The target is the ubiquitin 3 binding protein But2 C-terminal domain-containing protein from Monosporascus.

Target sequence: MGSFLNRFAGLSALFAAAYAQDFNISTQYYEGGQLFHSRVWYGDGNLYVGAKVPASVQTAFNITILNVLANPLYIAPVEPGVQLPEGTFLTVNNATDAKDPVLATDDASALGPEYTLNWVRWGILLLPHDGTFKLDFNFYLGETDEPGTSVVRWSNAGTVVEGRRVNLTATITR

Starting binder sequence: SIVSRETQEEFLDGETLMELRDGVDVKDRAAVRKFIKKKAKQKGFDFSESQIDQLVDVAMAMLG

The two are predicted to dock like this:
Amino acid sequence: MGSFLNRFAGLSALFAAAYAQDFNISTQYYEGGQLFHSRVWYGDGNLYVGAKVPASVQTAFNITILNVLANPLYIAPVEPGVQLPEGTFLTVNNATDAKDPVLATDDASALGPEYTLNWVRWGILLLPHDGTFKLDFNFYLGETDEPGTSVVRWSNAGTVVEGRRVNLTATITR
Amino acid sequence: SIVSRETQEEFLDGETLMELRDGVDVKDRAAVRKFIKKKAKQKGFDFSESQIDQLVDVAMAMLG
Repeated sequence: MGSFLNRFAGLSALFAAAYAQDFNISTQYYEGGQLFHSRVWYGDGNLYVGAKVPASVQTAFNITILNVLANPLYIAPVEPGVQLPEGTFLTVNNATDAKDPVLATDDASALGPEYTLNWVRWGILLLPHDGTFKLDFNFYLGETDEPGTSVVRWSNAGTVVEGRRVNLTATITR
Repeated sequence: SIVSRETQEEFLDGETLMELRDGVDVKDRAAVRKFIKKKAKQKGFDFSESQIDQLVDVAMAMLG
């Protein structure tokens, strides 16, 4: 029973991997008739954009998505020798009015009840999915202690947020 | 005829979805439809009226 399902799941993953493509995560936004992109990197369980690592962040590195079609979205370090627990995934807090940063963790049991592990891809967009047909894409850039570096946050639809709203995207690295 | 998923994703891209969410009452079908028709002309898509309605349904399901 499980081996039969694993074989079908394995064929799907193998087919996707046959293109030998890694995906970066980026933010994008529109301003003044131009589209801007910034590469996302990992810092102490959160996601950031910007050139400098905030002083409050101890461990920072670039990441790749292991399987852009998977749920949960698992990540891994790009740099050799960097360690991240196997099975680290991305999640967002879908609680009403929550403004928590996007979280990278390997510990699903520690999550609050409204965190969602479900993601949908729409073209290059990465969208949290709450198990209904509705998709939500209310990502925004929050302040950090390092000017010019922002933390990626998410809030459900209808929450008023302070910060530049962005899309979260998966883009091919090679 | 039916708009393919690939064409839906190409037309309703991140910029278009953000513009719709920020500028239109997404619970107002007529307003969404007007936006979709205008955007189709701007982006050079030649959709039938039934294809426009399909795209309106998709956009409202995503954003409403």

All structures and binding effects described here are computed predictions, not measurements.

What happens when the binder's Met18, in helix 2, is mutated to Trp? The complex is predicted to become more stable. Methionine lies against the target's Val166 and Asn167, whereas tryptophan meets Tyr29, Tyr30, Arg165 and Val166. Its broad ring probably suits this partly aromatic surface. The variant becomes the template, the best design so far, on which the next step builds.

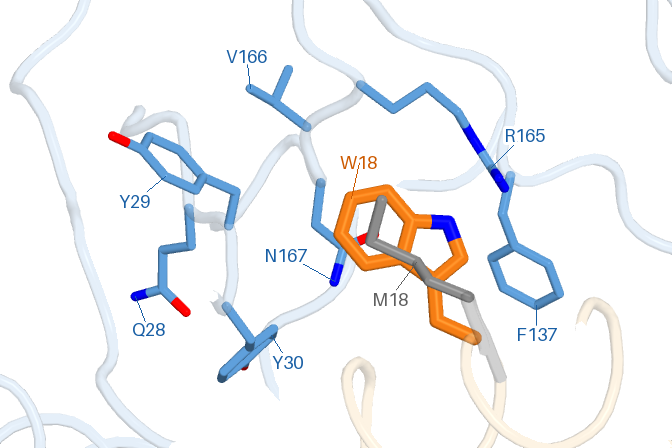
Met18 to Trp, with the old side chain gray, the new one orange and target residues, including Tyr29, Tyr30 and Val166, blue. Each close-up shows one of several predicted models, with close polar atoms joined by dashes; the text goes by what most predictions agree on, which may be fewer bonds.

How does the neighboring mutation, Leu17 to Ala, fare? Computed binding drops sharply, and the template stands. Leucine rests on the target's Phe137, while the variant has no reliable docked arrangement. A methyl group is probably too small to replace that hydrophobic contact.

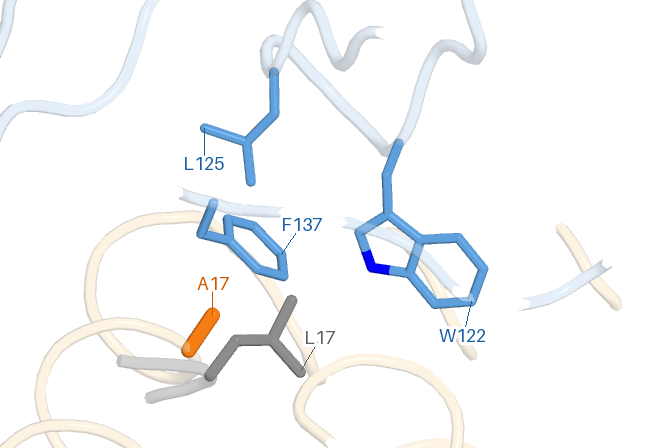
Leu17 to Ala, near the target's Trp122, Leu125 and Phe137.

What does Arg5 to Trp do in helix 1? It is expected to reduce affinity and is dropped. Arginine lies against the target's Trp122 and hydrogen-bonds to the backbone of Arg121. Tryptophan keeps the Trp122 contact and reaches Leu11, but apparently this does not make up for the lost bond.

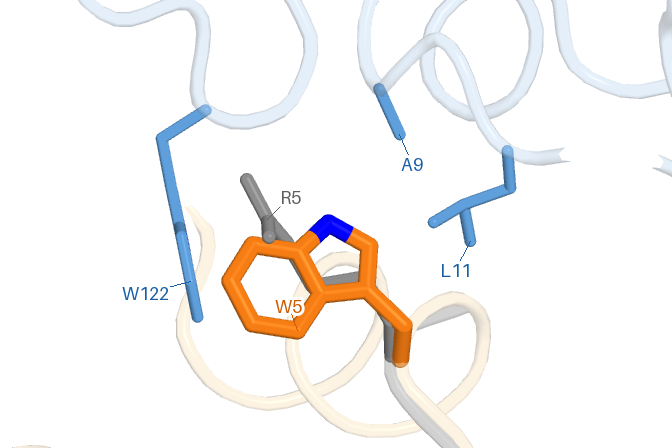
Arg5 to Trp near the target's Leu11 and Trp122, with the old binder overlaid on the new pose.

What follows from combining Glu10 to Arg, Gly14 to Pro, Ser48 to Thr and Met62 to Leu? The set ranks worse and is discarded. Binder positions 10 and 48 make no lasting contact, and Leu62 keeps methionine's contacts with the target's Trp122 and Leu135. Pro14 settles against the target's Ile124 and Leu125, where glycine only skims the surface. Proline might strain helix 2, but no single mutation can be blamed.

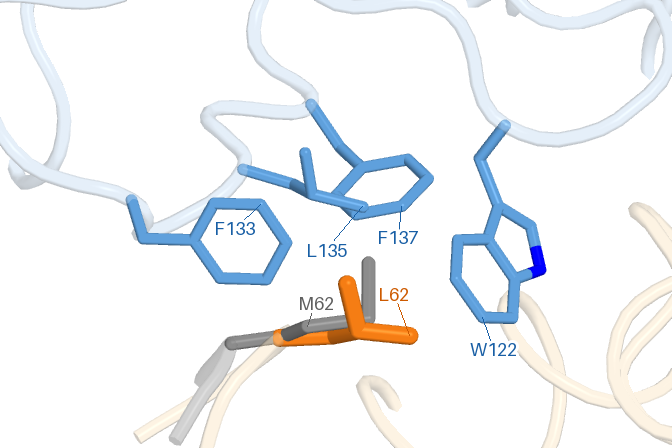
Met62 to Leu, among the target's Trp122, Phe133 and Leu135.

How do Arg5 to Ile, Glu10 to Lys and Glu15 to Asp perform together? The calculation strongly disfavors them, so none is kept. Ile5 loses arginine's hold on the target's Arg121 and Trp122 and only grazes Ala13. Asp15 still meets the target's Tyr30, and Lys10 has no steady partner. The binder's Glu9 shifts its hydrogen bond from the Gly123 backbone to that of Ala13, and its Arg21 gains one to Asn138. The loosened grip around Trp122 may contribute to the decline.

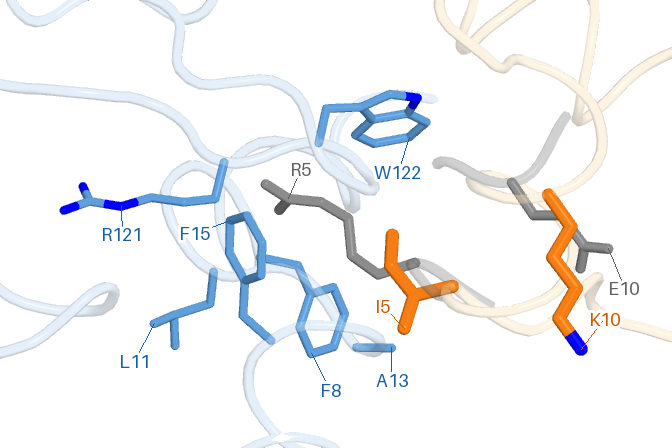
Arg5 to Ile and Glu10 to Lys, with the target's Ala13, Arg121 and Trp122.

And Glu15 to Asp alone? Computed binding goes down, leaving the template in place. Glutamate lies against the target's Tyr30, which aspartate here scarcely reaches. The charge is unchanged, so the shorter side chain may fit less well.

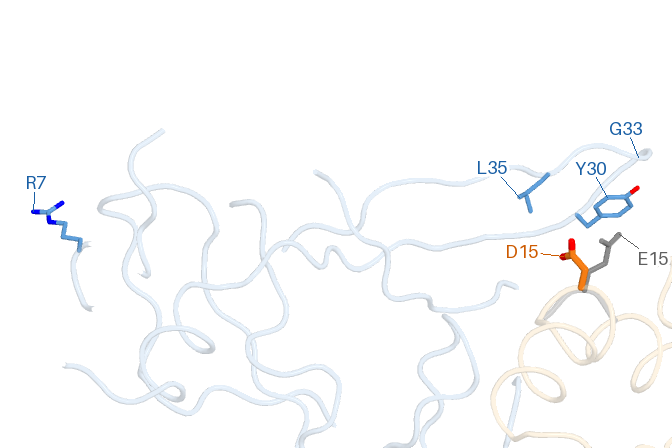
Glu15 to Asp, beside the target's Tyr30 and Gly33.

What comes of Leu12 to Val, Glu15 to Val, Met62 to Ala and Leu63 to Ile? They are predicted to destabilize the complex greatly and are set aside. In the template, Leu12 touches the target's Trp122, Glu15 touches Tyr30, Met62 touches Trp122 and Leu135, and Leu63 touches Phe137. No dependable pose emerges for the variant. Shrinking or reshaping so much of the interface probably spoils the fit, though individual effects are unresolved.

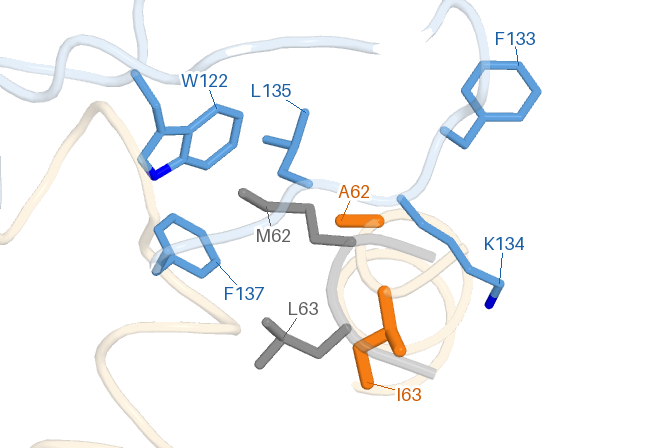
Met62 to Ala and Leu63 to Ile, overlaid on the template's pose near the target's Trp122, Leu135 and Phe137.

Where do Glu6 to Ile, Glu15 to Leu and Leu17 to Tyr lead? This variant ranks far worse and is not kept. Its placement is too uncertain to show new contacts. The binder's Glu6 has no steady partner, so disturbed packing against the target's Tyr30 and Phe137 is the likelier cause.

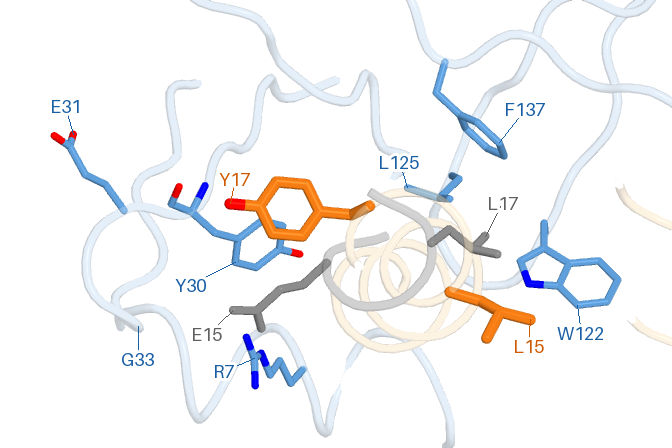
Glu15 to Leu and Leu17 to Tyr, overlaid on the template's pose near the target's Tyr30 and Phe137.

What is the effect of Gln54 to Glu in helix 4? It is expected to enhance affinity and joins the template. Glutamine makes no persistent contact, but glutamate forms a salt bridge with the target's Arg7. Adding a complementary charge with little change in size plausibly explains the gain.

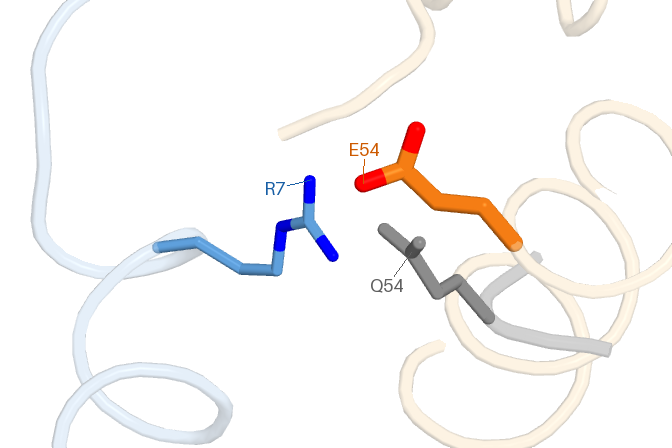
Gln54 to Glu, with the target's Arg7.

How does the calculation treat Arg5 to Met, Glu54 to His and Ala61 to Ile? It disfavors the trio, and the template stays. Met5 touches the target's Ala13 and Trp122 but cannot bond to Arg121 as arginine does, and His54 gives up the Arg7 salt bridge. Ile61 meets the target's Phe4 and Phe8, as alanine does, while the binder's Leu63 leaves Phe137. Any of these losses could matter.

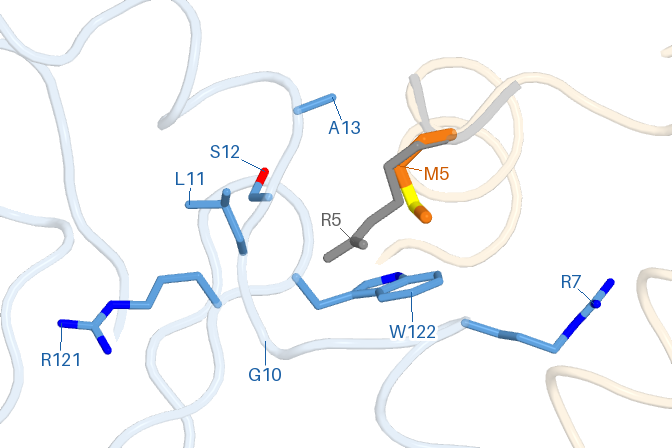
Arg5 to Met, near the target's Ala13, Arg121 and Trp122.

What about Ala31 to Val in helix 3? Computed binding is essentially unchanged, and the mutation is not adopted. Neither side chain engages the target steadily.

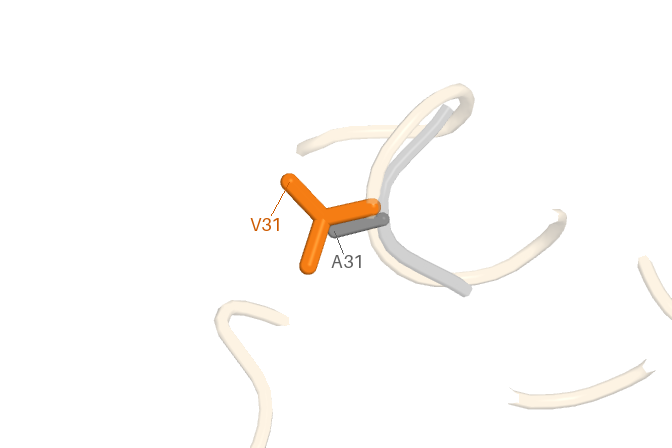
Ala31 to Val, with no target residue close enough to draw.

What results from Arg21 to Lys, Ser50 to Asp and Val58 to Thr? The combination ranks better and becomes the template. Arg21 packs against the target's Phe137 and bonds to its backbone, but sits near the positive Arg165. Lys21 only brushes Phe137 and Asn138, and may ease that repulsion. Thr58 keeps valine's contact with the target's Trp122 but not with Phe8, and binder position 50 has no steady partner. The credit cannot be divided.

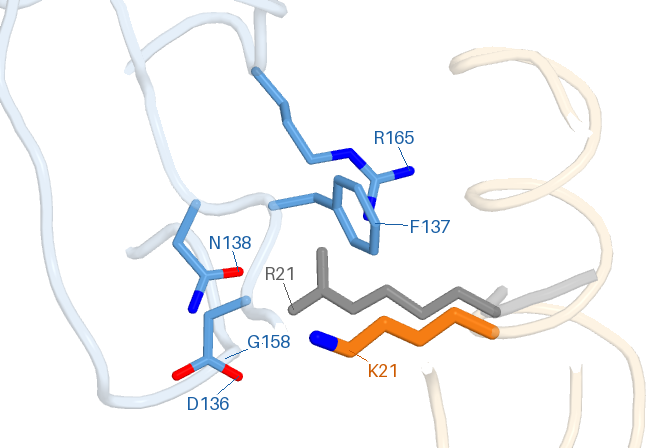
Arg21 to Lys, near the target's Phe137, Asn138 and Arg165.

How does Lys27 to Asn compare? It ranks about level with the template, which is retained. This binder loop position makes no sustained contact with either side chain.

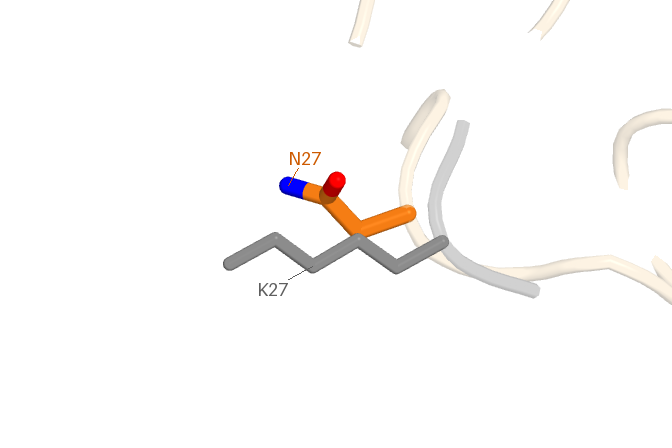
Lys27 to Asn, with no target residue near enough to show.

What happens with Ile2 to Thr, Glu10 to Lys, Ala31 to Val and Ser48 to Thr? The calculation favors this step, and all four enter the template. None of these positions touches the target consistently, before or after, so contacts do not explain the gain. Val31 is neutral when tried alone, and the others are never isolated.

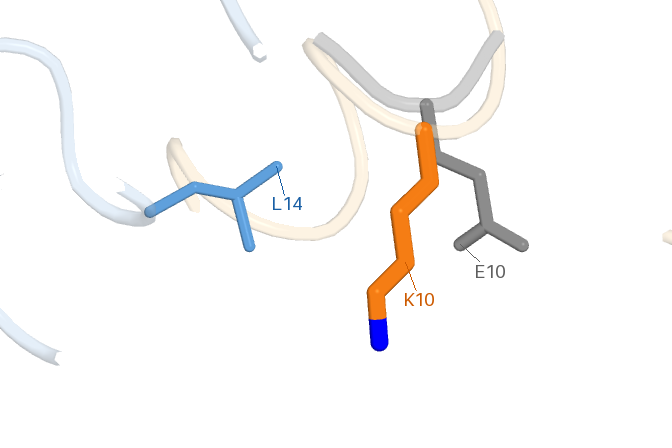
Glu10 to Lys, with the target's Leu14.

What does Leu17 to Tyr do by itself? It is expected to reduce affinity severely and is rejected. Leucine's contact with the target's Phe137 gives way to a complex with no trustworthy pose. Since both the smaller alanine and the larger, more polar tyrosine fare badly, the site seems to need a close hydrophobic fit.

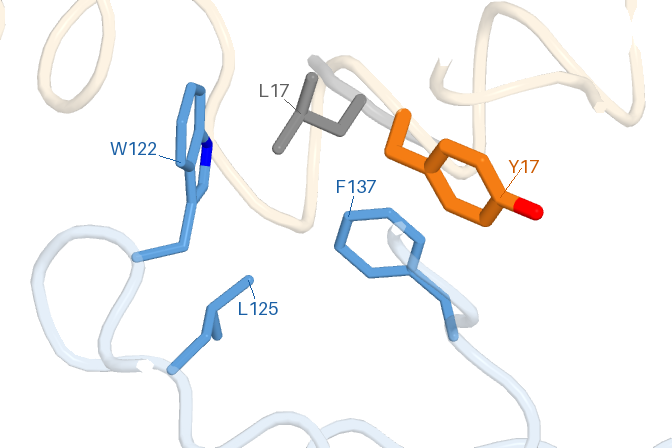
Leu17 to Tyr, near the target's Trp122, Leu125 and Phe137.

How does Glu15 to Trp turn out? Computed binding falls steeply, so glutamate stays. Both side chains lie against the target's Tyr30, leaving the drop unexplained by contacts. Together with the aspartate result, it suggests that glutamate's particular length and flexibility matter.

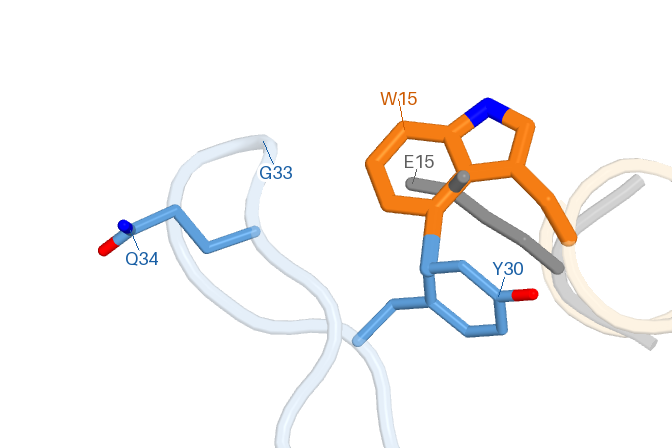
Glu15 to Trp, beside the target's Tyr30, Gly33 and Gln34.

What follows from Asp22 to His in helix 2? The complex is predicted to be much less stable, and the template is unchanged. Aspartate forms a salt bridge with the target's Arg165, whereas the largely neutral histidine rests on Phe137. The binder's Leu17 moves from Phe137 to Leu135, and its Trp18 loses a hydrogen bond to Asn167. New contacts, of Met62 with the target's Phe133 and Leu63 with Leu135, do not compensate. The salt bridge probably helps position the helix.

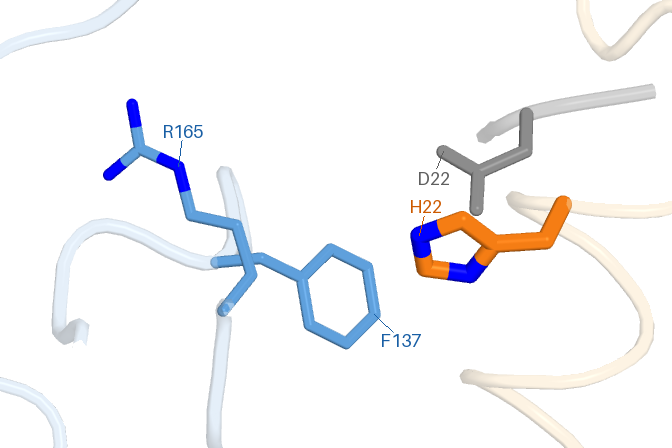
Asp22 to His, with the target's Phe137 and Arg165.

How do Gly14 to Pro, Thr58 to Val and Met62 to Leu fare? They rank much worse and are discarded. Pro14 presses on the target's Tyr30, Ile124 and Leu125, and Val58 adds Phe4 and Phe8 to its Trp122 contact. However, Leu62 loses the target's Phe8, and the binder's Trp18 loses its bond to Asn167. Pro14 and Leu62 have now appeared together in two disfavored variants, so either could be responsible.

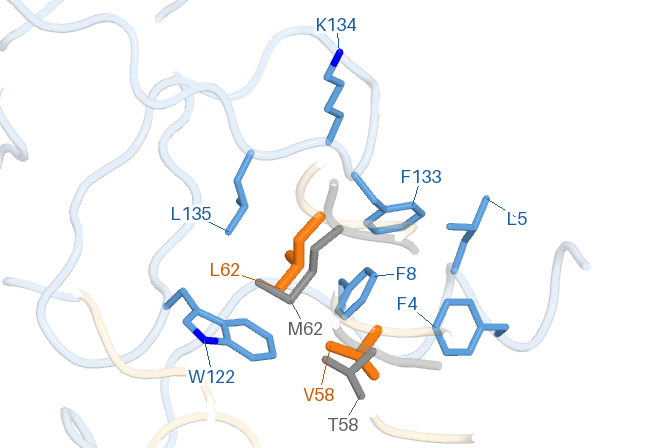
Met62 to Leu and Thr58 to Val, near the target's Phe4, Phe8, Trp122 and Leu135.

What is the outcome of Glu6 to Gln, Leu12 to Phe and Leu17 to Val? Predicted affinity declines sharply, and the template holds. Glu6 only skims the target's Ala13, but Leu12 and Leu17 sit against Trp122 and Phe137. The variant cannot be placed with confidence. Resizing the leucines may disrupt packing, although these mutations are not tested separately.

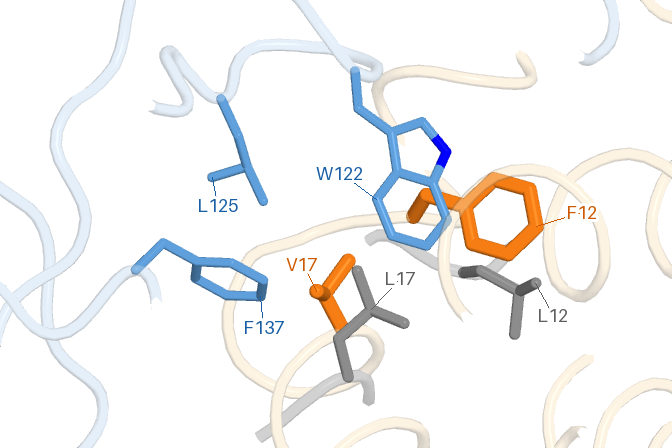
Leu17 to Val and Leu12 to Phe, near the target's Trp122, Leu125 and Phe137.

The best design overall carries Ile2 to Thr, Glu10 to Lys, Met18 to Trp, Arg21 to Lys, Ala31 to Val, Ser48 to Thr, Ser50 to Asp, Gln54 to Glu and Val58 to Thr. It ranks far better than the start, with a confidently predicted interface.

Its sequence is: STVSRETQEKFLDGETLWELKDGVDVKDRAVVRKFIKKKAKQKGFDFTEDQIDELVDTAMAMLG

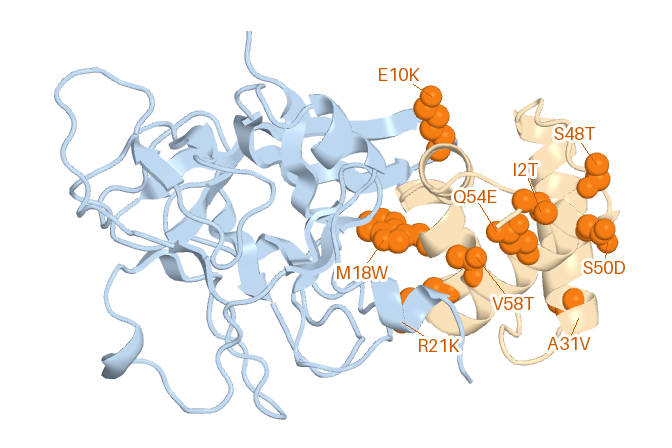
The final complex, with the target pale blue, the binder pale orange and side chains that differ from the start as orange spheres.

The predictions favor a binder that covers the target's Trp122 and Phe137. Binder residues Arg5, Gln8, Glu9, Leu12, Thr58 and Met62 surround Trp122, while Leu17, Lys21 and Leu63 meet Phe137. Hydrogen bonds secure this packing: the binder's Arg5 bonds to the Arg121 backbone, Glu9 to Ser12, Ala13 and Gly123, and the backbones of Leu12, Met62 and Gly64 to Trp122, Leu135 and Lys134, respectively.

Single mutations give the clearest preferences: arginine at binder position 5, glutamate at 15, leucine at 17, a broad tryptophan ring at 18 and aspartate at 22, facing the target's Arg165. Glutamate is also favored at 54, although its salt bridge to the target's Arg7 is not evident in the final model. The calculations argue against resizing Leu17 or Glu15, removing the charge at 22, replacing Arg5 with a hydrophobic residue, or pairing Pro14 with Leu62. Extra hydrophobic contact alone does not reliably improve predicted binding.